Engineer: The target is TRAF3-interacting protein 1 from Neoptera, possibly a single domain of it: MTDEVRPEVIKKTQDLLGKYFKKPPLTEKLLRKPPFRFLHDIITAIIKETGFLKGLFTDEELNSDNIKDKEGKLAFLTKLIDVVKLISGANLTVRASKIVSGQEPTKTNELLQAIGKALDKK

The starting nanobody, numbered sequentially along the chain, is: QVQLQESGGGLVQAGGSLRLSCAASGYTLRILNNGWYRQAPGKEREFVAAIRTGGSTNYADSVKGRFTISRDNAKNTVYLQMNSLKPEDTAVYYCAALLLLYGLNLYWGQGTQVTVSS

Modelled complex:
């Protein structure tokens, strides 16, 4: 049930990001297999609460009701990953297609952790 | 607004080298994080290399030891030195710039084709 994401990875994500917003809650269940809506909620919360990533997404992209199909989810995540790779010194191997299909959740957590580390330096 | 123009692509034999250039205008490299990405036909665009305003770099595992990103602040130009080229390096290479002022703004060049023949 937790065979794809180690508990210390989940805790690290919670510790790095949880101080910046209260919603969405960073539950173990959601971090073990992060759905797109959860990730989108995290990004909108970060922009709202901290200003980090402001300017990167249009108002339409920040409304989850406007991102319903696979292509829209891939475009959103690809832009996010591209930007985080340009900011982060971490060797991120996460791919948008794997996120959308619910695969490789440890790599999705590493993306979230890189965002948290970038926030700490803001 | 940042404008990016890539150059230096072309056809090269496996084992050969190419140097890509990306001339930036609009903002100095001192306030830009820069990177190179590539996209082969039918594949997702993939990260290749980044250089940050402070000079730190990072690379995709597939190019470590073969590719080097660098910058010349006086010429406002970012480079990608590609050595020991392989057919799997064949792609359109894109320069990217992330402006760090007043929020984040991501800019792309139009791309330059690199073709590595065996």
């Amino acid at each position: 049930m937790t065979d794809e994401v180690r508990p210390e990875v989940i805790k690290k994500t919670q510790d790095l990001l949880g101080k910046y917003f209260k919603k969405p809650p960073l539950t173990e269940k959601l971090l073990r297999k992060p759905p797109f809506r959860f990730l989108h909620d995290i990004i909108t919360a970060i922009i709202k609460e901290t200003g980090f990533l402001k300017g990167l997404f249009t108002d339409e992209e920040l409304n989850s009701d406007n991102i319903k199909d696979k292509e829209g989810k891939l475009a959103f995540l690809t832009k996010l990953i591209d930007v985080v790779k340009l900011i982060s010194g971490a060797n991120l191997t996460v791919r948008a297609s794997k996120i959308v299909s619910g695969q490789e959740p440890t790599k999705t957590n590493e993306l979230l952790q890189a965002i948290g580390k970038a926030l700490d330096k803001k | 607004q940042v404008q990016l123009q890539e150059s230096g692509g072309g056809l090269v034999q496996a084992g050969g080298s190419l140097r890509l250039s990306c001339a930036a205008s609009g903002y100095t490299l001192r306030i830009l994080n820069n990177g190179w990405y590539r996209q082969a036909p039918g594949k997702e665009r993939e990260f290749v290399a980044a250089i940050r305003t402070g000079g730190s770099t990072n690379y995709a595992d597939s190019v470590k030891g073969r590719f080097t990103i660098s910058r010349d602040n006086a010429k406002n130009t970012v480079y990608l030195q590609m050595n020991s080229l392989k057919p799997e390096d064949t792609a359109v290479y894109y320069c990217a710039a992330l402006l760090l002022l007043y929020g984040l703004n991501l800019y792309w060049g139009q791309g330059t084709q690199v073709t590595v023949s065996s």

Analyst: Every structure and binding change here is a computational prediction, not an observation.

Engineer: The first design mutates the nanobody with G35->A in CDR1 and A96->D in CDR3. Both original residues only graze target L86. What happens?

Analyst: Computed binding goes down sharply, and no reliable pose emerges. Extra bulk or a charge may fit poorly beside that leucine.

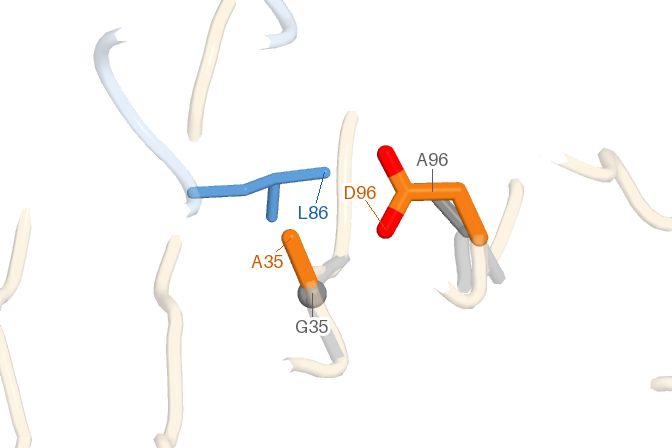
G35->A and A96->D overlaid on the reference pose near L86, with old side chains gray, new ones orange and target residues blue. Each close-up shows one of several predicted models, with close polar atoms joined by dashes; the discussion ignores those that don't recur across predictions.

Engineer: What about L98->I and L104->R in CDR3? L98 lies against target V83, L86 and I87. L104 touches target L53 and forms backbone hydrogen bonds with K54 and L56.

Analyst: That scores far below the reference, still the starting design. I98 trades target V83 for L56, while R104 only skims the loop. Losing the backbone pairing probably outweighs small gains elsewhere.

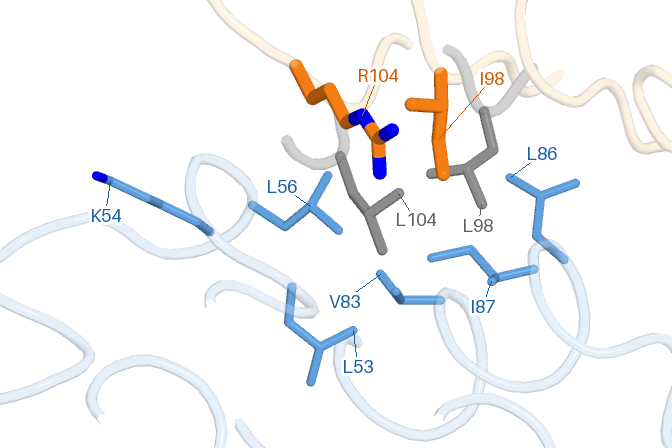
L98->I and L104->R with target L53, K54, L56, V83, L86 and I87.

Engineer: And L98->Y with N58->I? N58, in CDR2, lightly brushes target K85 and S88 through A90.

Analyst: Computed binding drops steeply, leaving the placement uncertain. Tyrosine may be too large for the leucine's space, though I58 could contribute.

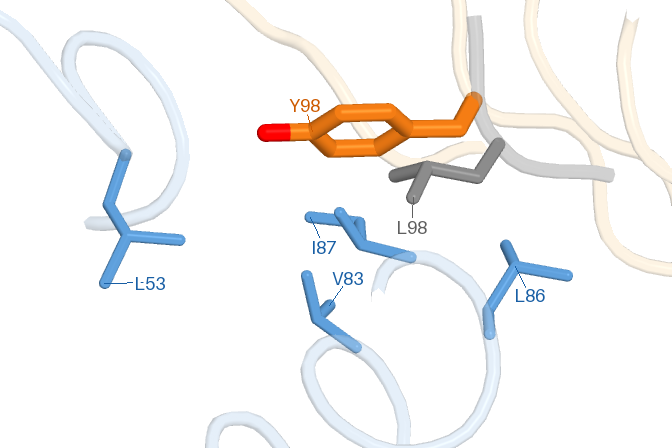
L98->Y with target L53, V83, L86 and I87.

Engineer: Suppose both hydrophobic contacts turn aromatic, with L98->F and L104->F.

Analyst: The design lands far below the reference, with no dependable pose. Greasiness alone seems insufficient, but either ring could be responsible.

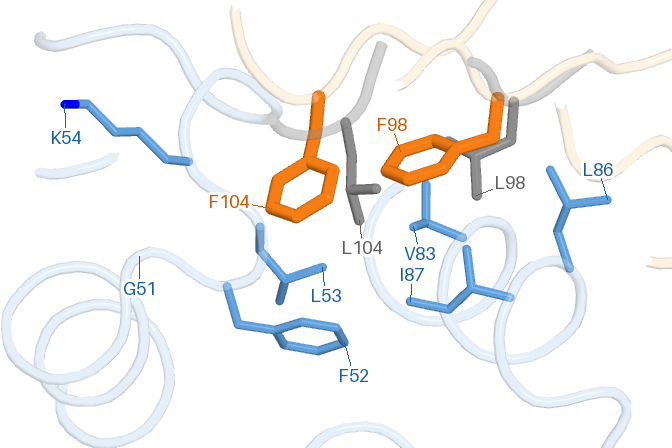
L98->F and L104->F beside target G51 through K54, V83, L86 and I87.

Engineer: Next come L32->F, N33->D and N105->P. Only N33, in CDR1, holds a lasting contact, a hydrogen bond to the backbone of target L86.

Analyst: Computed binding goes down a long way, and the complex is unresolved. Proline restricts the backbone and might distort the pairing next door at 104.

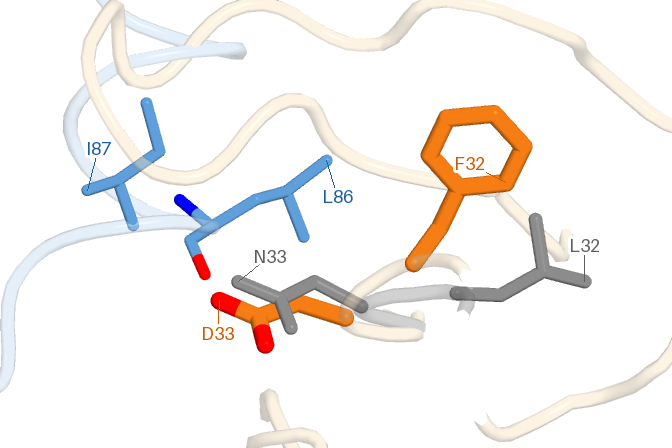
L32->F and N33->D overlaid on the reference pose near target L86 and I87.

Engineer: How about A96->Y, at the edge of target L86, with L98->R on the hydrophobic patch?

Analyst: It scores well below the reference, without a trustworthy pose. Burying arginine among nonpolar side chains is likely costly, and tyrosine may add crowding.

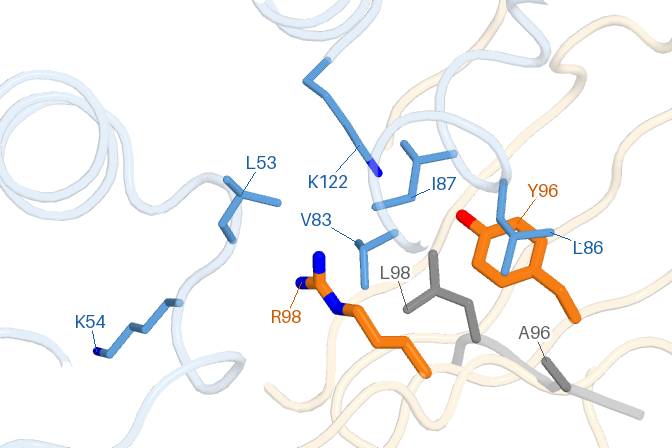
A96->Y and L98->R with target L53, K54, V83, L86, I87 and K122.

Engineer: Now N33->D, N58->S and L104->W. These change the hydrogen bond donor to target L86, the light contact near G89, and the residue paired with the K54 loop.

Analyst: Computed binding goes up, and this becomes the reference. W104 keeps the backbone pairing and spreads across target F52, L53, K54, L56 and V83. D33 rests against L86 and S58 against G89. Binder R52 gains a hydrogen bond to the L86 backbone, while L98 lets go of I87. Tryptophan's broad ring plausibly helps by covering more hydrophobic surface, though three mutations share the result.

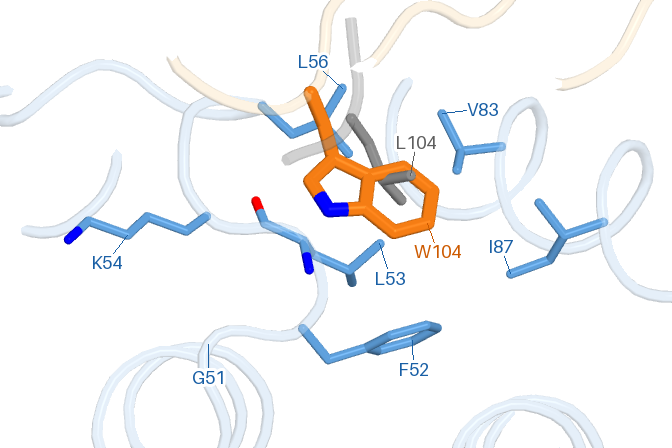
L104->W with target G51 through K54, L56, V83 and I87.

Engineer: From there, what do S58->L and L106->M do? S58 meets target G89, and L106, in CDR3, meets V83.

Analyst: The design scores below the reference. Both contacts survive and M106 reaches target D82, but binder A50 and R52 lose their hold on L86. The larger side chains may nudge CDR2 away.

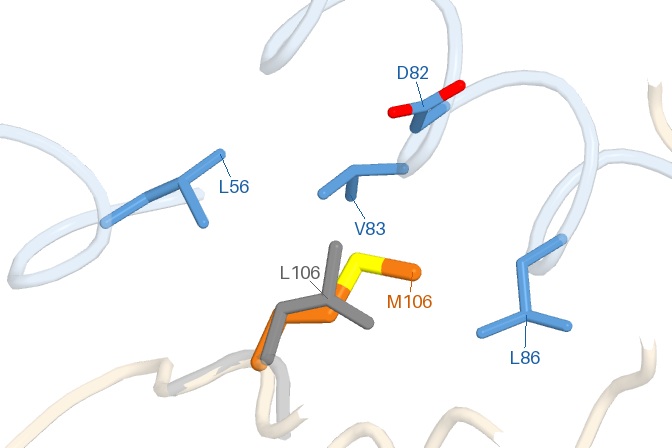
L106->M with target L56, D82, V83 and L86.

Engineer: And N34->P, just touching target L86, with L106->R at V83?

Analyst: Computed binding falls heavily, and no clear pose forms. Proline could disturb CDR1, and arginine is a poor partner for valine.

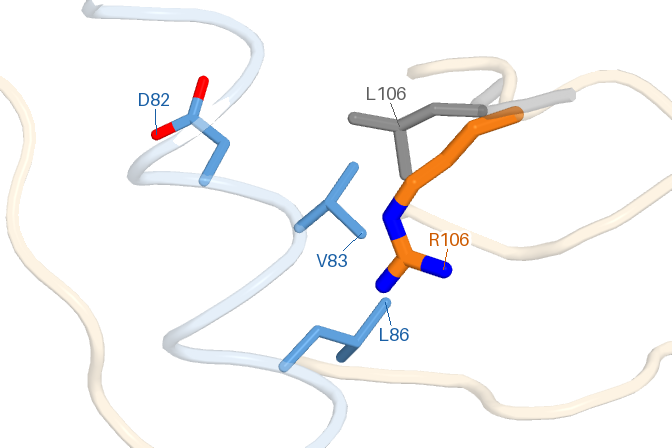
N34->P and L106->R overlaid on the reference pose near target D82, V83 and L86.

Engineer: Take L98->N and W104->M. The leucine covers target V83 and L86, and the tryptophan spans the F52 to L56 loop.

Analyst: This sits far below the reference, with no convincing placement. Making one contact polar and shrinking the other probably weakens the hydrophobic center.

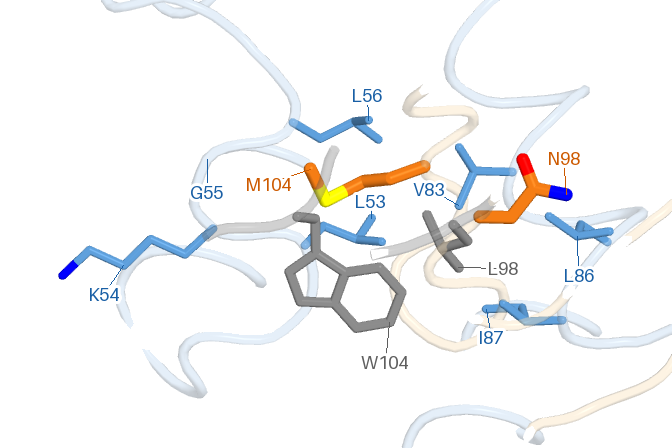
L98->N and W104->M overlaid on the reference pose near target L53 through L56, V83, L86 and I87.

Engineer: What if W104->L reverts that residue, alongside G103->R? G103 only skirts target K54 and G55.

Analyst: Computed binding goes down greatly. R103 hydrogen bonds to the target backbone at G55 and L56 but brings positive charge near K79. L104 covers less and pairs with G55 instead, and binder E44 loses its bond to target S97. Repulsion and shifted pairing may both matter.

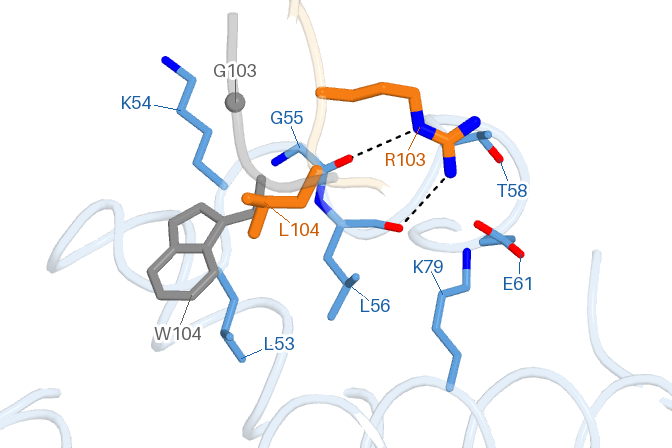
G103->R and W104->L with target L53 through L56, T58, E61 and K79.

Engineer: Another design restores two starting residues, S58->N at target G89 and W104->L at the loop, and adds L98->A over V83 and L86.

Analyst: It comes in below the reference. L104 keeps the original backbone pairing and N58 touches G89, but target F52 is uncovered and A98 reaches only L86. D33 picks up I87, apparently too little to offset the lost coverage.

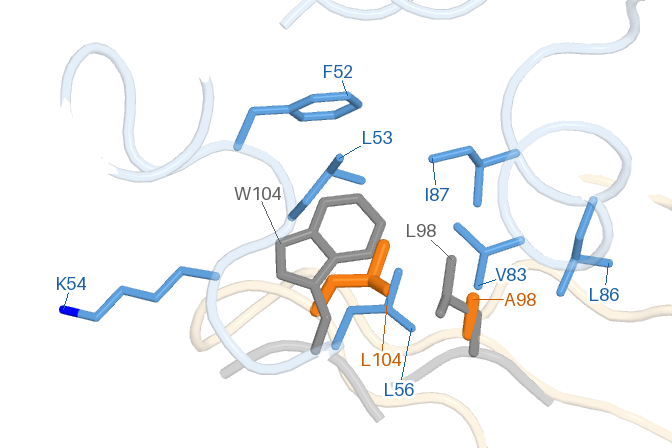
L98->A and W104->L with target F52, L53, K54, L56, V83, L86 and I87.

Engineer: What about A50->L and S58->L in CDR2, against target L86 and G89 respectively?

Analyst: Computed binding plunges, and the pose is indeterminate. The earlier L58 design kept its pose, so I suspect crowding at 50.

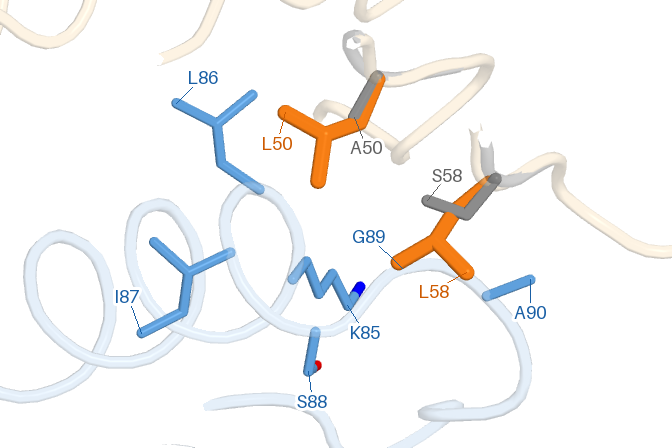
A50->L and S58->L overlaid on the reference pose near target K85 through A90.

Engineer: Then L32->F in CDR1 and G54->D in CDR2, where neither residue consistently touches the target?

Analyst: This scores above the reference and replaces it. Neither new residue makes a lasting contact, so the contacts don't explain the gain. With F32 and D33 both accommodated, proline at 105 looks the likelier problem in their earlier combination.

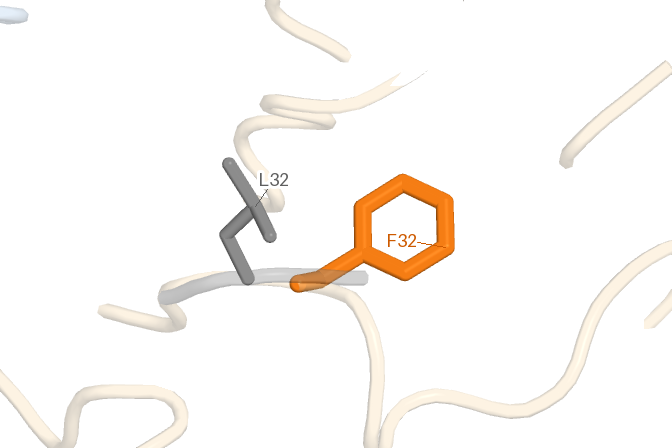
L32->F, with no target residue near enough to draw.

Engineer: Consider D33->L, A50->Y and L98->Y. All three existing residues lie against target L86.

Analyst: Computed binding goes down markedly, with no credible pose. Three larger side chains probably overfill the space around that leucine.

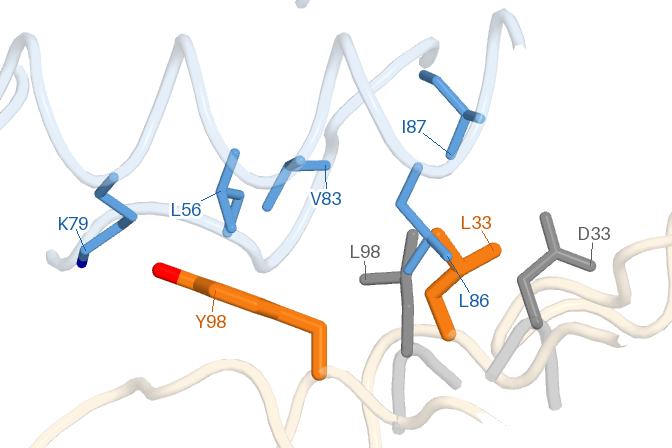
D33->L and L98->Y with target L56, K79, V83, L86 and I87.

Engineer: And R52->L, L98->F and G103->P? Binder R52 bonds to the target's L86 backbone and leans on I87, L98 covers V83 and L86, and G103 grazes K54.

Analyst: The result is far below the reference. L52 cannot make arginine's hydrogen bond, F98 shifts from target L86 to I87, and P103 remains peripheral. Despite small gains elsewhere, W104 loses L56, V83 and I87, suggesting that neighboring changes can unseat it.

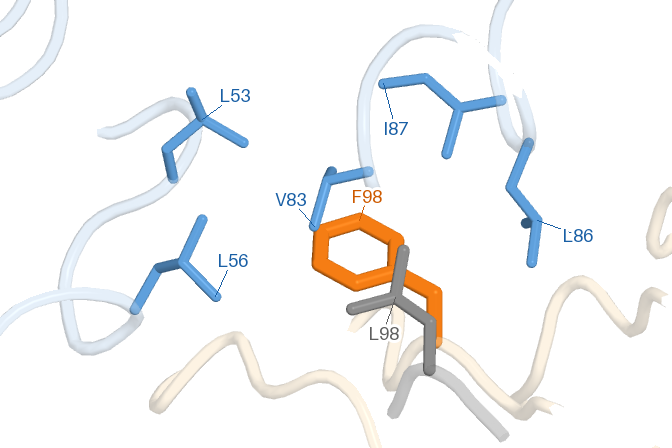
L98->F with target L53, L56, V83, L86 and I87.

Engineer: How do N34->M and N105->R fare? The asparagines sit at the fringes of target L86 and G55 respectively.

Analyst: Computed binding goes up, and both mutations are kept. The new residues touch the target just as lightly, so any benefit may be indirect, perhaps through loop shape.

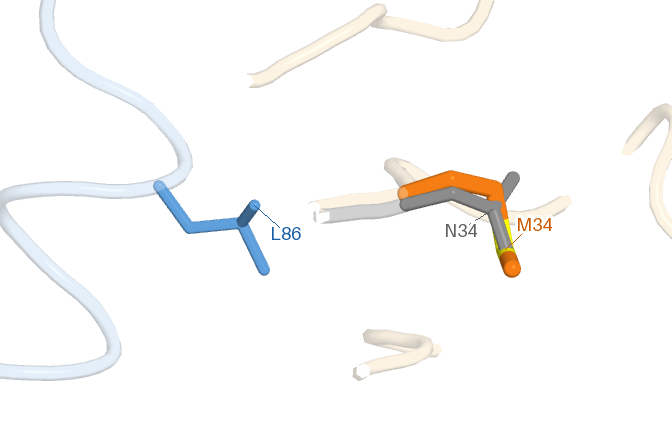
N34->M beside target L86.

Engineer: Which design is best overall?

Analyst: That one, which scores far above the start and has a confidently predicted interface. It carries L32->F, N33->D, N34->M, G54->D, N58->S, L104->W and N105->R: QVQLQESGGGLVQAGGSLRLSCAASGYTLRIFDMGWYRQAPGKEREFVAAIRTDGSTSYADSVKGRFTISRDNAKNTVYLQMNSLKPEDTAVYYCAALLLLYGWRLYWGQGTQVTVSS

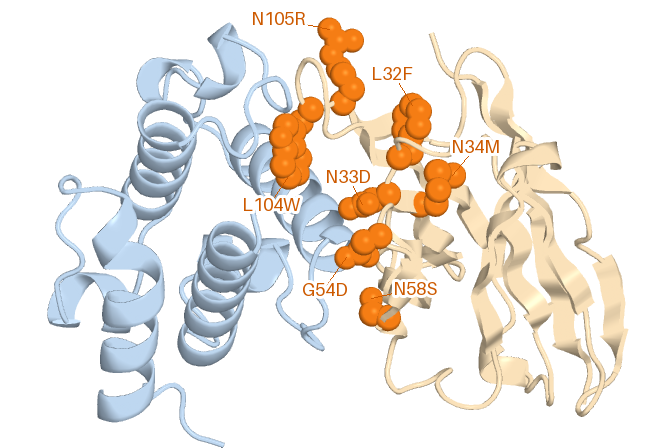
The final complex, with target pale blue, binder pale orange and side chains that differ from the start as orange spheres.

Engineer: So what does this target want from a binder?

Analyst: The predictions favor hydrophobic coverage surrounded by polar contacts. Tryptophan at binder position 104 covers the target's F52 to L56 loop, V83 and I87, while pairing its backbone with K54 and L56. Leucine at 98 fits V83 and L86, and every design replacing it scores lower, though always with other mutations. In CDR2, a small A50 suits target L86, and R52 donates hydrogen bonds to the backbone from L86 to S88.

The framework contacts are never mutated, so their importance is inferred. Binder Y37, R45 and W108 engage target D82, with R45 forming a salt bridge. Acidic E44 meets target R95 and S97, D61 bonds to N91, and F47 lies against K85.

The predictions argue against crowding target L86, placing charge on the hydrophobic patch or positive charge near K79, disrupting the backbone pairing at 104, and putting proline at 34, 103 or 105. Since the mutations always come in groups, these are tendencies rather than isolated effects.